# Designing an antibody Fv against a Streptomyces DUF4873 domain-containing protein

Target: MKSYTGNAVVLVNAREIEAEVDMRQHIEYVQVGKDHLPGPTSWDGRLSVPAREGWTIESADQPHLLIGDSAAEFLISGGDPSTGEFTIRGNGAQPF

Starting Fv, with heavy (HC) and light (LC) chains each numbered sequentially: VH: QVQLVQSGGEVKKPGASVKVSCKASGYNSDLFALSWVRQAPGQGLEWMGWIDEVDGETKYAQKVQGRVSMTIDTHTSTANMELRSLRSDDTAVYYCAKVRIYVTRKGRVPGLYVWGQGTTVTVSS VL: DVVMTQSPLSLPVTLGQPASISCRSSQSLVLSNGNSFLSWFQQRPGQSPRRLIYKGSNRSSGVPDRFSGSGSGTDFTLKISRVEAEDVGVYYCMQNVQDPLTFGGGTKVEIK

Co-folded model of the target and the binder:
Amino acid sequence: MKSYTGNAVVLVNAREIEAEVDMRQHIEYVQVGKDHLPGPTSWDGRLSVPAREGWTIESADQPHLLIGDSAAEFLISGGDPSTGEFTIRGNGAQPF
Amino acid sequence: QVQLVQSGGEVKKPGASVKVSCKASGYNSDLFALSWVRQAPGQGLEWMGWIDEVDGETKYAQKVQGRVSMTIDTHTSTANMELRSLRSDDTAVYYCAKVRIYVTRKGRVPGLYVWGQGTTVTVSS
Amino acid sequence: DVVMTQSPLSLPVTLGQPASISCRSSQSLVLSNGNSFLSWFQQRPGQSPRRLIYKGSNRSSGVPDRFSGSGSGTDFTLKISRVEAEDVGVYYCMQNVQDPLTFGGGTKVEIK
């Protein structure tokens, strides 16, 4: 299980938006015979952006979260666009 | 690779207007923000302004304020810059440059990263 | 306005030798998270500018690794570790911290 707390960038509509995140990875293990093998990964957590960008992010198509050199698409799962404070999720490889 | 292709060079008389177009094409050619920069013969680079089509905001350099208009048509990925009331000191190569907007806690700043080939505008009597 | 001062104005270099170009701003170019908003552009003779470096030290895609940017705050350097013939041209720094965007006066690199 991986986690990341710190600075990130949201990529949307030719914008790079400074963000702060607190993210955790989840790995679902599936049983195949006697073995427990790693199945799909997912990740979720908290995203904070400047408040003026909250509606841009809430309405964006295919926003990506960039941490270091890695980027992944995410979905909004909750939060308040007027404050720029969100909960987000993604499937597959995390960007941390 | 995105490419910016500009309209051809023009010769104008003082007092006329010129419109320079800039079309984005290729991979990742969405055009949401653009800047214009000019270069007089033998001189350095001079910023003219930039447009953010997402927010509908435009900022012009003070030297050209009131004489310039910039637009982007996002459906055709084509931008236009019009400079009116031309003077001889408007003679320059005019470049478009694709903008990536960096949004920080202090504000939004444009980063210029891909440039067009340039359009020579000559203003002479 | 932020004033950008480049030195030297002219830089004759020998092929294969290093070159170094300085850019100084009249104000800090550092914003939040420590990024410096300074770009370097190369303009080869008869061509449009090409971005080499953004945010002080990030090399653009397709730019050879002999180019590097360093510095922060108000003092920045572009280095070419081994000058090649194709590196001839004028190099400009630019701040994008505030409007109006401003460029340095340029540094002309020539092979001697």
């Amino acid at each position: 299980m991986k986690s990341y707390t710190g600075n990130a960038v949201v990529l949307v509509n030719a914008r790079e938006i400074e963000a702060e995140v607190d993210m955790r990875q989840h790995i679902e293990y599936v049983q195949v015979g006697k073995d427990h093998l790693p199945g799909p990964t997912s990740w979720d957590g908290r995203l904070s952006v400047p408040a003026r960008e909250g509606w841009t992010i809430e309405s964006a198509d295919q926003p990506h979260l960039l941490i270091g050199d890695s980027a992944a698409e995410f979905l909004i799962s909750g939060g308040d666009p007027s404050t720029g404070e969100f909960t987000i999720r993604g499937n597959g490889a995390q960007p941390f | 690779q995105v490419q910016l292709v500009q309209s051809g060079g023009e010769v104008k008389k003082p007092g006329a207007s010129v419109k320079v177009s800039c079309k984005a094409s290729g991979y990742n050619s969405d055009l949401f923000a653009l800047s214009w920069v000019r270069q007089a013969p033998g001189q350095g680079l001079e910023w003219m302004g930039w447009i953010d089509e997402v927010d509908g905001e435009t900022k012009y350099a003070q030297k050209v304020q009131g004489r310039v208009s910039m637009t982007i048509d996002t459906h055709t990925s084509t931008a236009n810059m019009e400079l009116r009331s031309l003077r001889s000191d408007d003679t320059a190569v005019y470049y478009c440059a694709k903008v990536r907007i960096y949004v920080t806690r202090k504000g939004r700043v444009p980063g210029l990263y891909v440039w067009g080939q340039g359009t020579t505008v000559t203003v002479s009597s | 306005d932020v004033v950008m001062t480049q030195s030297p104005l002219s830089l004759p270099v020998t092929l294969g030798q290093p070159a170094s170009i300085s850019c100084r701003s009249s104000q800090s170019l550092v914003l939040s998270n420590g990024n410096s908003f300074l770009s370097w552009f190369q303009q080869r003779p008869g061509q449009s500018p090409r971005r080499l470096i953004y945010k002080g030290s990030n090399r653009s895609s397709g730019v050879p690794d002999r180019f590097s940017g360093s510095g922060s705050g108000t003092d920045f350097t572009l280095k070419i570790s081994r000058v090649e013939a194709e590196d001839v041209g004028v190099y400009y720094c630019m701040q994008n911290v505030q409007d109006p965007l401003t460029f340095g006066g340029g540094t002309k690199v020539e092979i001697k």

All structures and binding outcomes here are computed, not measured.

## The HC CDR3 loop and LC CDR1

Would HC V109H strengthen the antibody's grip on the target?

Result: Yes, predicted binding strengthens. Neither valine nor histidine at this CDR3 position holds a lasting target contact, so the contacts leave the gain unexplained. This mutant becomes the parent, the best design so far, on which subsequent substitutions are made.

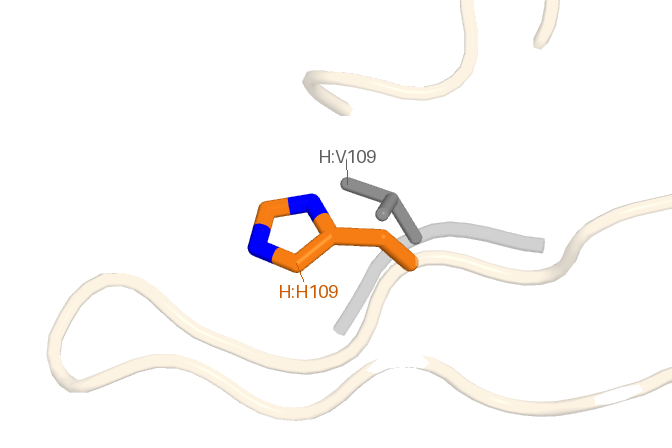
HC V109H, old side chain in gray and new in orange, with target residues, otherwise blue, too distant to draw. The close-ups each come from a single predicted structure, whose polar contacts are dashed; the text follows the consensus of the predictions, so the two can differ.

What does HC R100K do to binding?

Result: It enhances predicted binding and is carried forward. Both positive side chains lie against the acidic target E16. The slimmer lysine may fit this CDR3 site more easily, although the contact is unchanged.

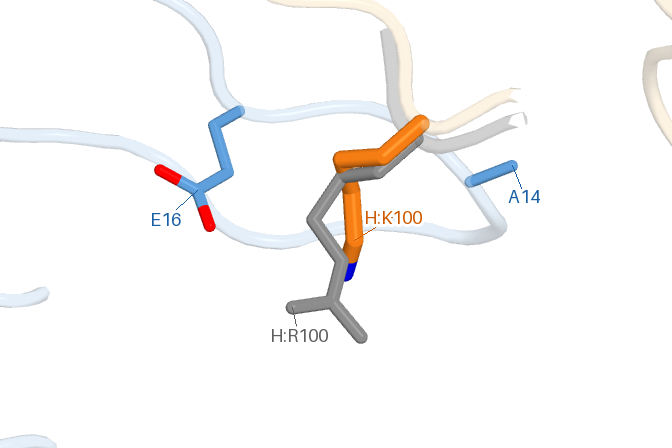
HC R100K beside target A14 and E16.

Is LC F37Y likely to make the antibody stickier?

Result: No, predicted binding is about the same, and the parent stays. This CDR1 ring makes no consistent target contact, with or without the hydroxyl. Elsewhere, HC D55 gains a salt bridge to target R15, to no evident benefit.

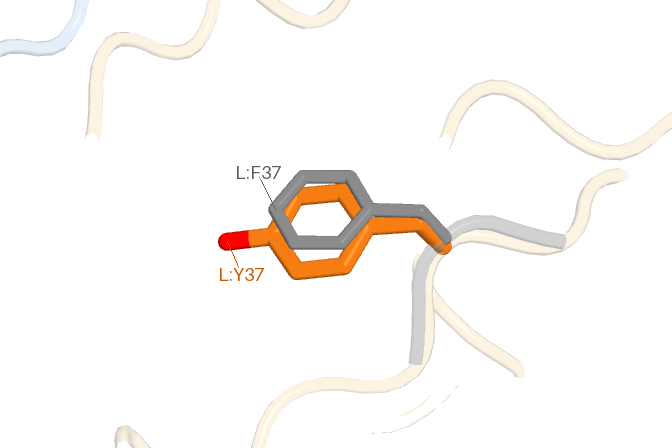
LC F37Y, with no target residue nearby.

Is HC K106T positive, negative or null for affinity?

Result: Null, by prediction, so it is not kept. The CDR3 lysine has no stable partner, and threonine only grazes target R52. The bridge from HC D55 to target R15 appears here too.

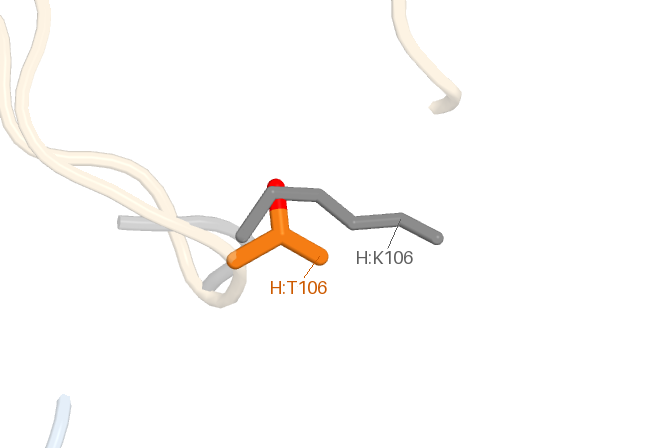
HC K106T, with no target residue in range.

## HC CDR2 and the target's arginines

Does binding survive HC D52Y intact?

Result: No, predicted binding weakens sharply, and the parent stays. The CDR2 aspartate forms a salt bridge with target R15, which a bulky, neutral tyrosine cannot reproduce. That is a plausible cause, but the mutant cannot be placed reliably on the target.

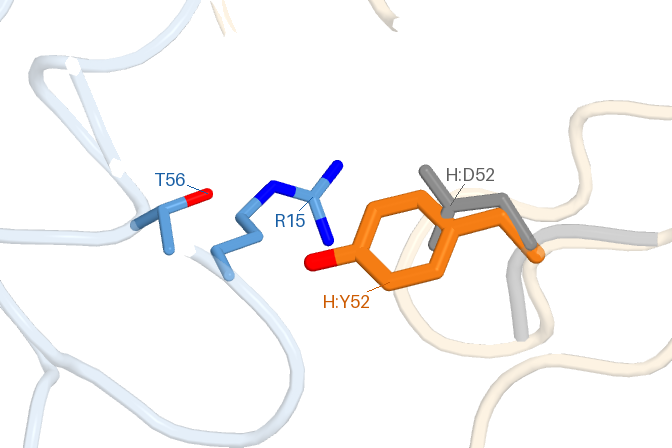
HC D52Y overlaid on the parent's pose, near target R15 and T56.

Would HC D52S, D55Y, Y102F and T104Y together tighten the grip?

Result: No, the predicted grip is far weaker, and none is kept. In the parent, HC D52 and D55 pair with target R15 and R52, while HC Y102 and T104 rest against target E16 and E18. Losing both negative charges may matter, but the mutant's pose is uncertain.

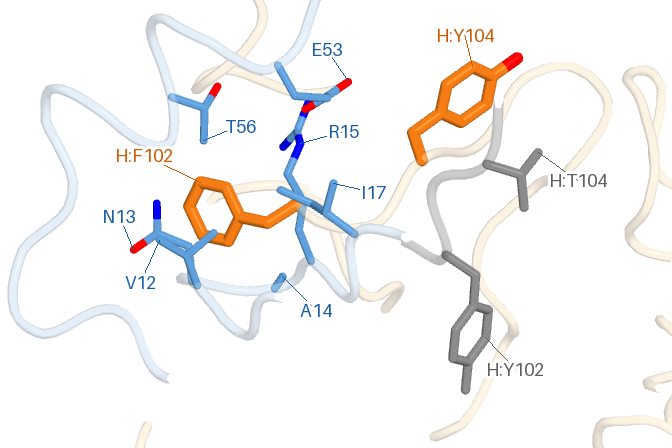
HC Y102F and T104Y overlaid on the parent's pose, near target R15, I17 and E53.

## The CDR1 loops and HC CDR3

How do HC F32Y and LC N33F affect binding?

Result: They enhance predicted binding, and both join the parent. LC F33 gives up asparagine's hydrogen bond to target E18 but lies against both E18 and N7. HC Y32 loses phenylalanine's packing with target N13 and A14. The broad LC ring may supply the gain, though this pairing cannot establish that.

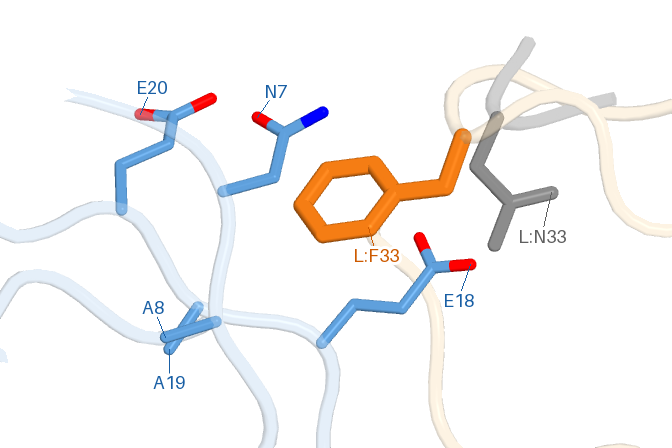
LC N33F beside target N7 and E18.

Are HC R105D and G111E with LC F33N and S36N likely to make the antibody stickier?

Result: No, it is predicted to be far less sticky, and the parent stays. HC R105 hydrogen-bonds to target S48 and leans on P50, whereas aspartate merely brushes target E18. LC N33 regains its hydrogen bond to E18 but loses target N7. HC 111 and LC 36 remain unengaged.

Elsewhere, HC V54 leaves target R15 and LC S32 loses its hydrogen bond to target E18, while HC K100 gains a salt bridge to target E16.

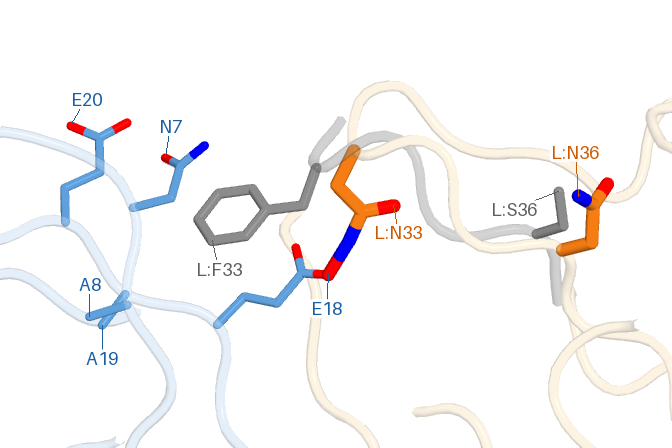
LC F33N and S36N with target N7 and E18.

How do HC Y102L, R105A and K106T with LC F33N rate for affinity?

Result: Strongly negative, by prediction, so none is kept. HC L102 still meets target E16 and HC T106 stays unengaged, but HC A105 loses target S48 and only skims P50. LC N33 trades target N7 for a hydrogen bond to E18, while LC S32 loses its own. These losses may add up.

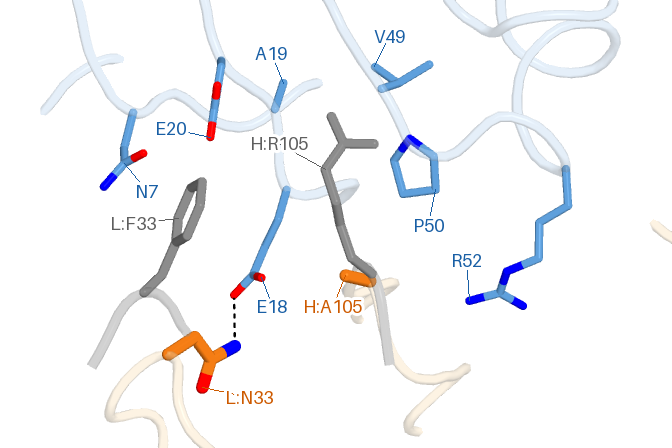
LC F33N and HC R105A with target N7, E18 and P50.

Does binding survive HC V99L, Y102K and R108F with LC F33L?

Result: No, predicted binding weakens greatly, and the parent stays. There, HC Y102 and LC F33 cover target E16, N7 and E18, HC V99 grazes target A14, and HC R108 sits near the like-charged target R15. Losing both packed rings may hurt, but there is no trustworthy mutant structure to confirm it.

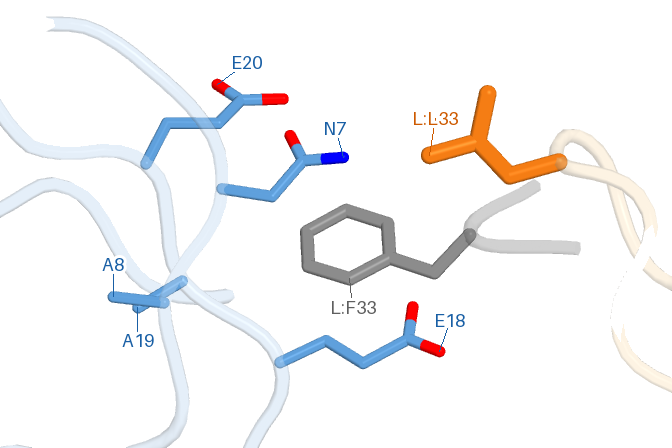
LC F33L overlaid on the parent's pose, near target N7 and E18.

Would HC R105I alone strengthen the grip?

Result: No, it weakens the predicted grip and is dropped. Isoleucine only brushes target E18, giving up the S48 hydrogen bond and P50 packing. Arginine's reach and polar tip seem to matter, and a new salt bridge from HC K100 to target E16 does not compensate.

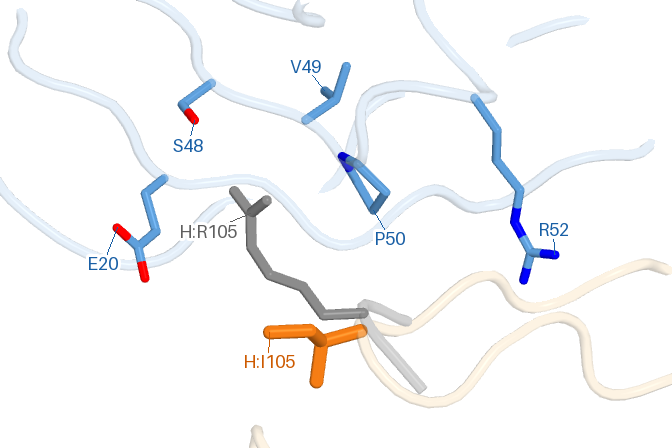
HC R105I beside target S48, V49 and P50.

What do HC Y32H and LC V30L do to binding?

Result: They leave predicted binding essentially unchanged, and neither is kept. Histidine settles against target A14 where tyrosine has no firm contact, and LC 30 stays unengaged. HC K100 gains its bridge to target E16, and HC V103 replaces HC V54 against target R15.

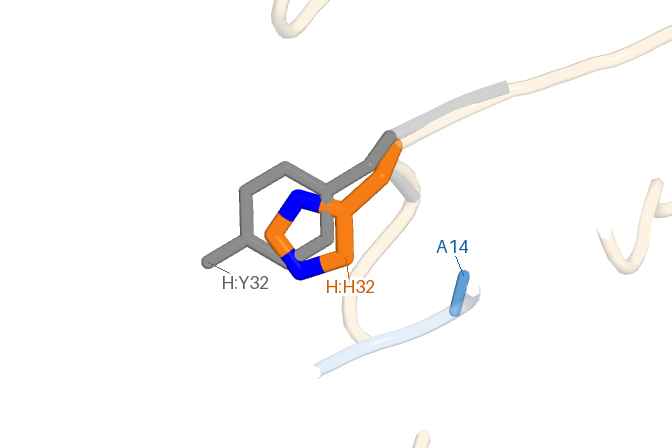
HC Y32H beside target A14.

## The loops around target R15 and E18

Are HC D52A, V54D and G107Y with LC F33V likely to add stickiness?

Result: No, the mutant is predicted to be much less sticky and is set aside. It alters two partners of target R15, HC D52 and V54, removes the LC ring over target N7 and E18, and enlarges an unengaged CDR3 glycine. Its pose is unreliable, but an aspartate at HC 54 evidently does not rescue this combination.

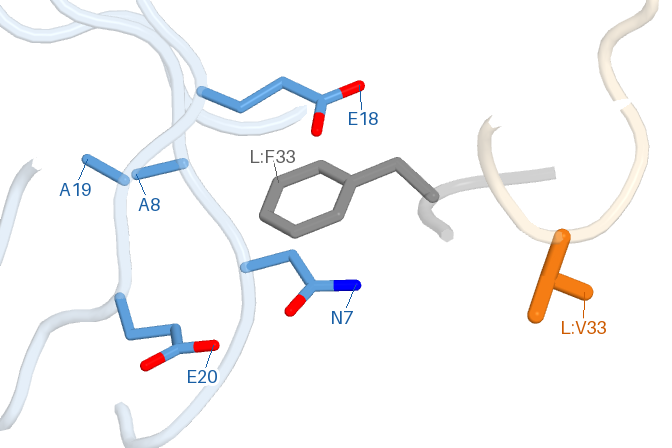
LC F33V overlaid on the parent's pose, near target N7 and E18.

Is LC F33V alone positive, negative or null for affinity?

Result: Negative, by prediction, so phenylalanine stays. Valine loses the packing against target N7 and E18, although HC K100 gains its bridge to target E16. A short hydrophobic side chain probably cannot span this patch.

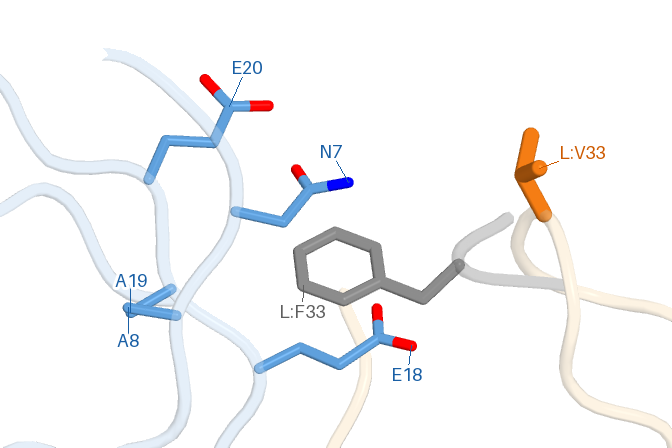
LC F33V beside target N7 and E18.

Does binding survive HC Y102L and R105D intact?

Result: No, it is predicted to weaken, and the parent stays. Leucine keeps the contact with target E16, but aspartate loses target S48 and only skims P50 and R52, making it the likelier cause. LC S32 also loses its bond to target E18, while HC V103 gains contact with target R15.

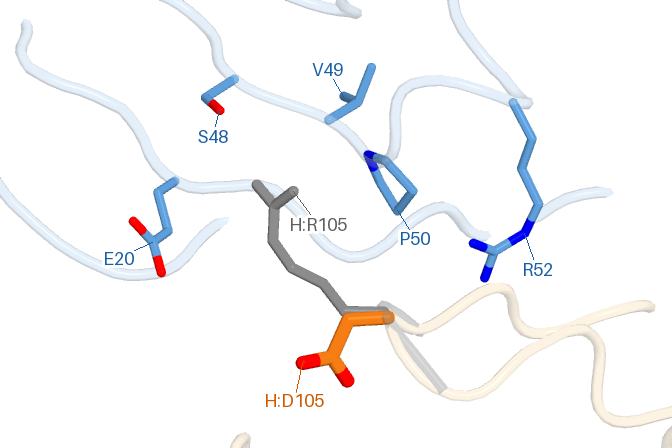
HC R105D beside target S48, P50 and R52.

Would HC V54Q, D55K, K106T and R108S strengthen the grip?

Result: Yes, predicted binding strengthens, and this mutant becomes the parent. HC K55 gives up aspartate's salt bridge to target R15 and lies against that arginine despite their like charges. In return it forms a salt bridge with target E53 and hydrogen-bonds to target T56 and the R52 backbone.

HC R108S removes a positive charge near target R15, perhaps easing repulsion. HC Q54 touches R15 more lightly than valine does, HC T106 grazes target R52, and HC R105 gains a hydrogen bond to the target V49 backbone. The lysine's network is an appealing explanation, but no mutant isolates it.

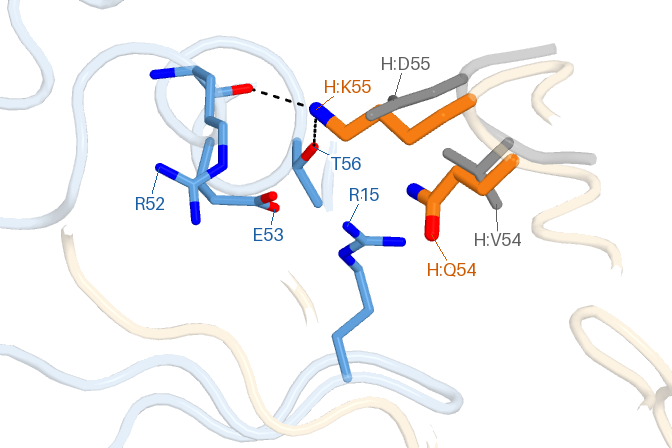
HC D55K and V54Q with target R15, R52, E53 and T56.

What do HC D52L and Y102F with LC S32M and F33I do to binding?

Result: They severely impair predicted binding and are dropped. The new side chains cannot form HC D52's salt bridge to target R15 or LC S32's hydrogen bond to target E18, and the rings over target E16 and N7 change too. Without a dependable pose, the cause remains open.

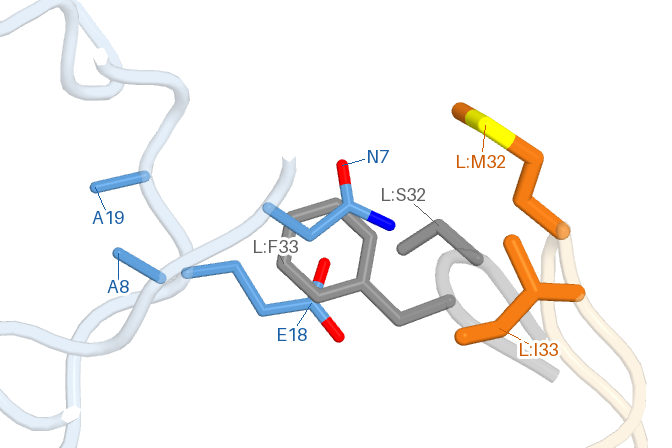
LC F33I and S32M overlaid on the parent's pose, near target N7 and E18.

Are HC D52Y and S108G with LC S32G and F33G likely to make the antibody stickier?

Result: No, it is predicted to be far less sticky, and the parent stays. HC S108 only grazes the target, but the LC glycines remove two side chains that meet target E18, and HC D52Y is already costly alone in an earlier parent. Both losses probably contribute, though the pose is uncertain.

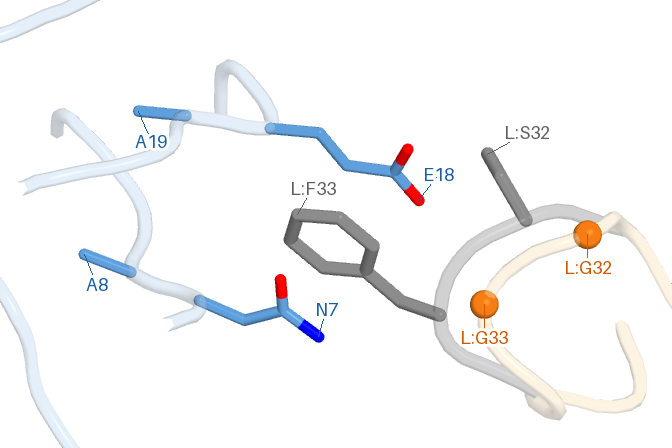
LC F33G and S32G overlaid on the parent's pose, near target N7 and E18.

## The whole interface

The best design carries HC F32Y, V54Q, D55K, R100K, K106T, R108S and V109H, plus LC N33F. Its interface is confidently modelled, and it is predicted to bind far better than the start.

Final Fv: VH: QVQLVQSGGEVKKPGASVKVSCKASGYNSDLYALSWVRQAPGQGLEWMGWIDEQKGETKYAQKVQGRVSMTIDTHTSTANMELRSLRSDDTAVYYCAKVKIYVTRTGSHPGLYVWGQGTTVTVSS VL: DVVMTQSPLSLPVTLGQPASISCRSSQSLVLSFGNSFLSWFQQRPGQSPRRLIYKGSNRSSGVPDRFSGSGSGTDFTLKISRVEAEDVGVYYCMQNVQDPLTFGGGTKVEIK

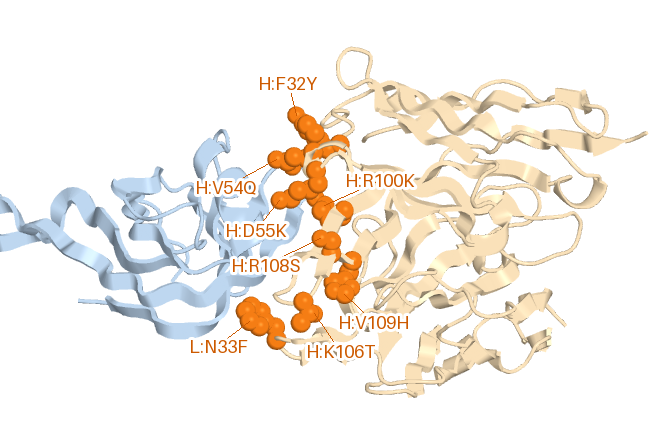
The final complex, target in pale blue and antibody in pale orange, with substituted side chains as orange spheres.

The predictions favor an HC CDR3 that runs along the target's R15 to E18 strand, with HC I101 and V103 pairing backbone to backbone with target A14, E16 and E18. Target E16 takes packing from HC K100 and Y102 and a salt bridge from LC K55.

Around that core, they favor aspartate at HC 52 for target R15, a long hydrogen-bonding arginine at HC 105 for target S48 to P50, and an aromatic ring at LC 33 over target N7 and E18, beside a hydrogen-bonding LC S32. Lysine at HC 55, reaching target E53 and T56, and a small neutral HC 108 are supported only as part of a group.

The substitutions to avoid are those that shorten HC R105, shrink LC F33 or replace HC D52, since every mutant lacking that aspartate is predicted to bind far worse.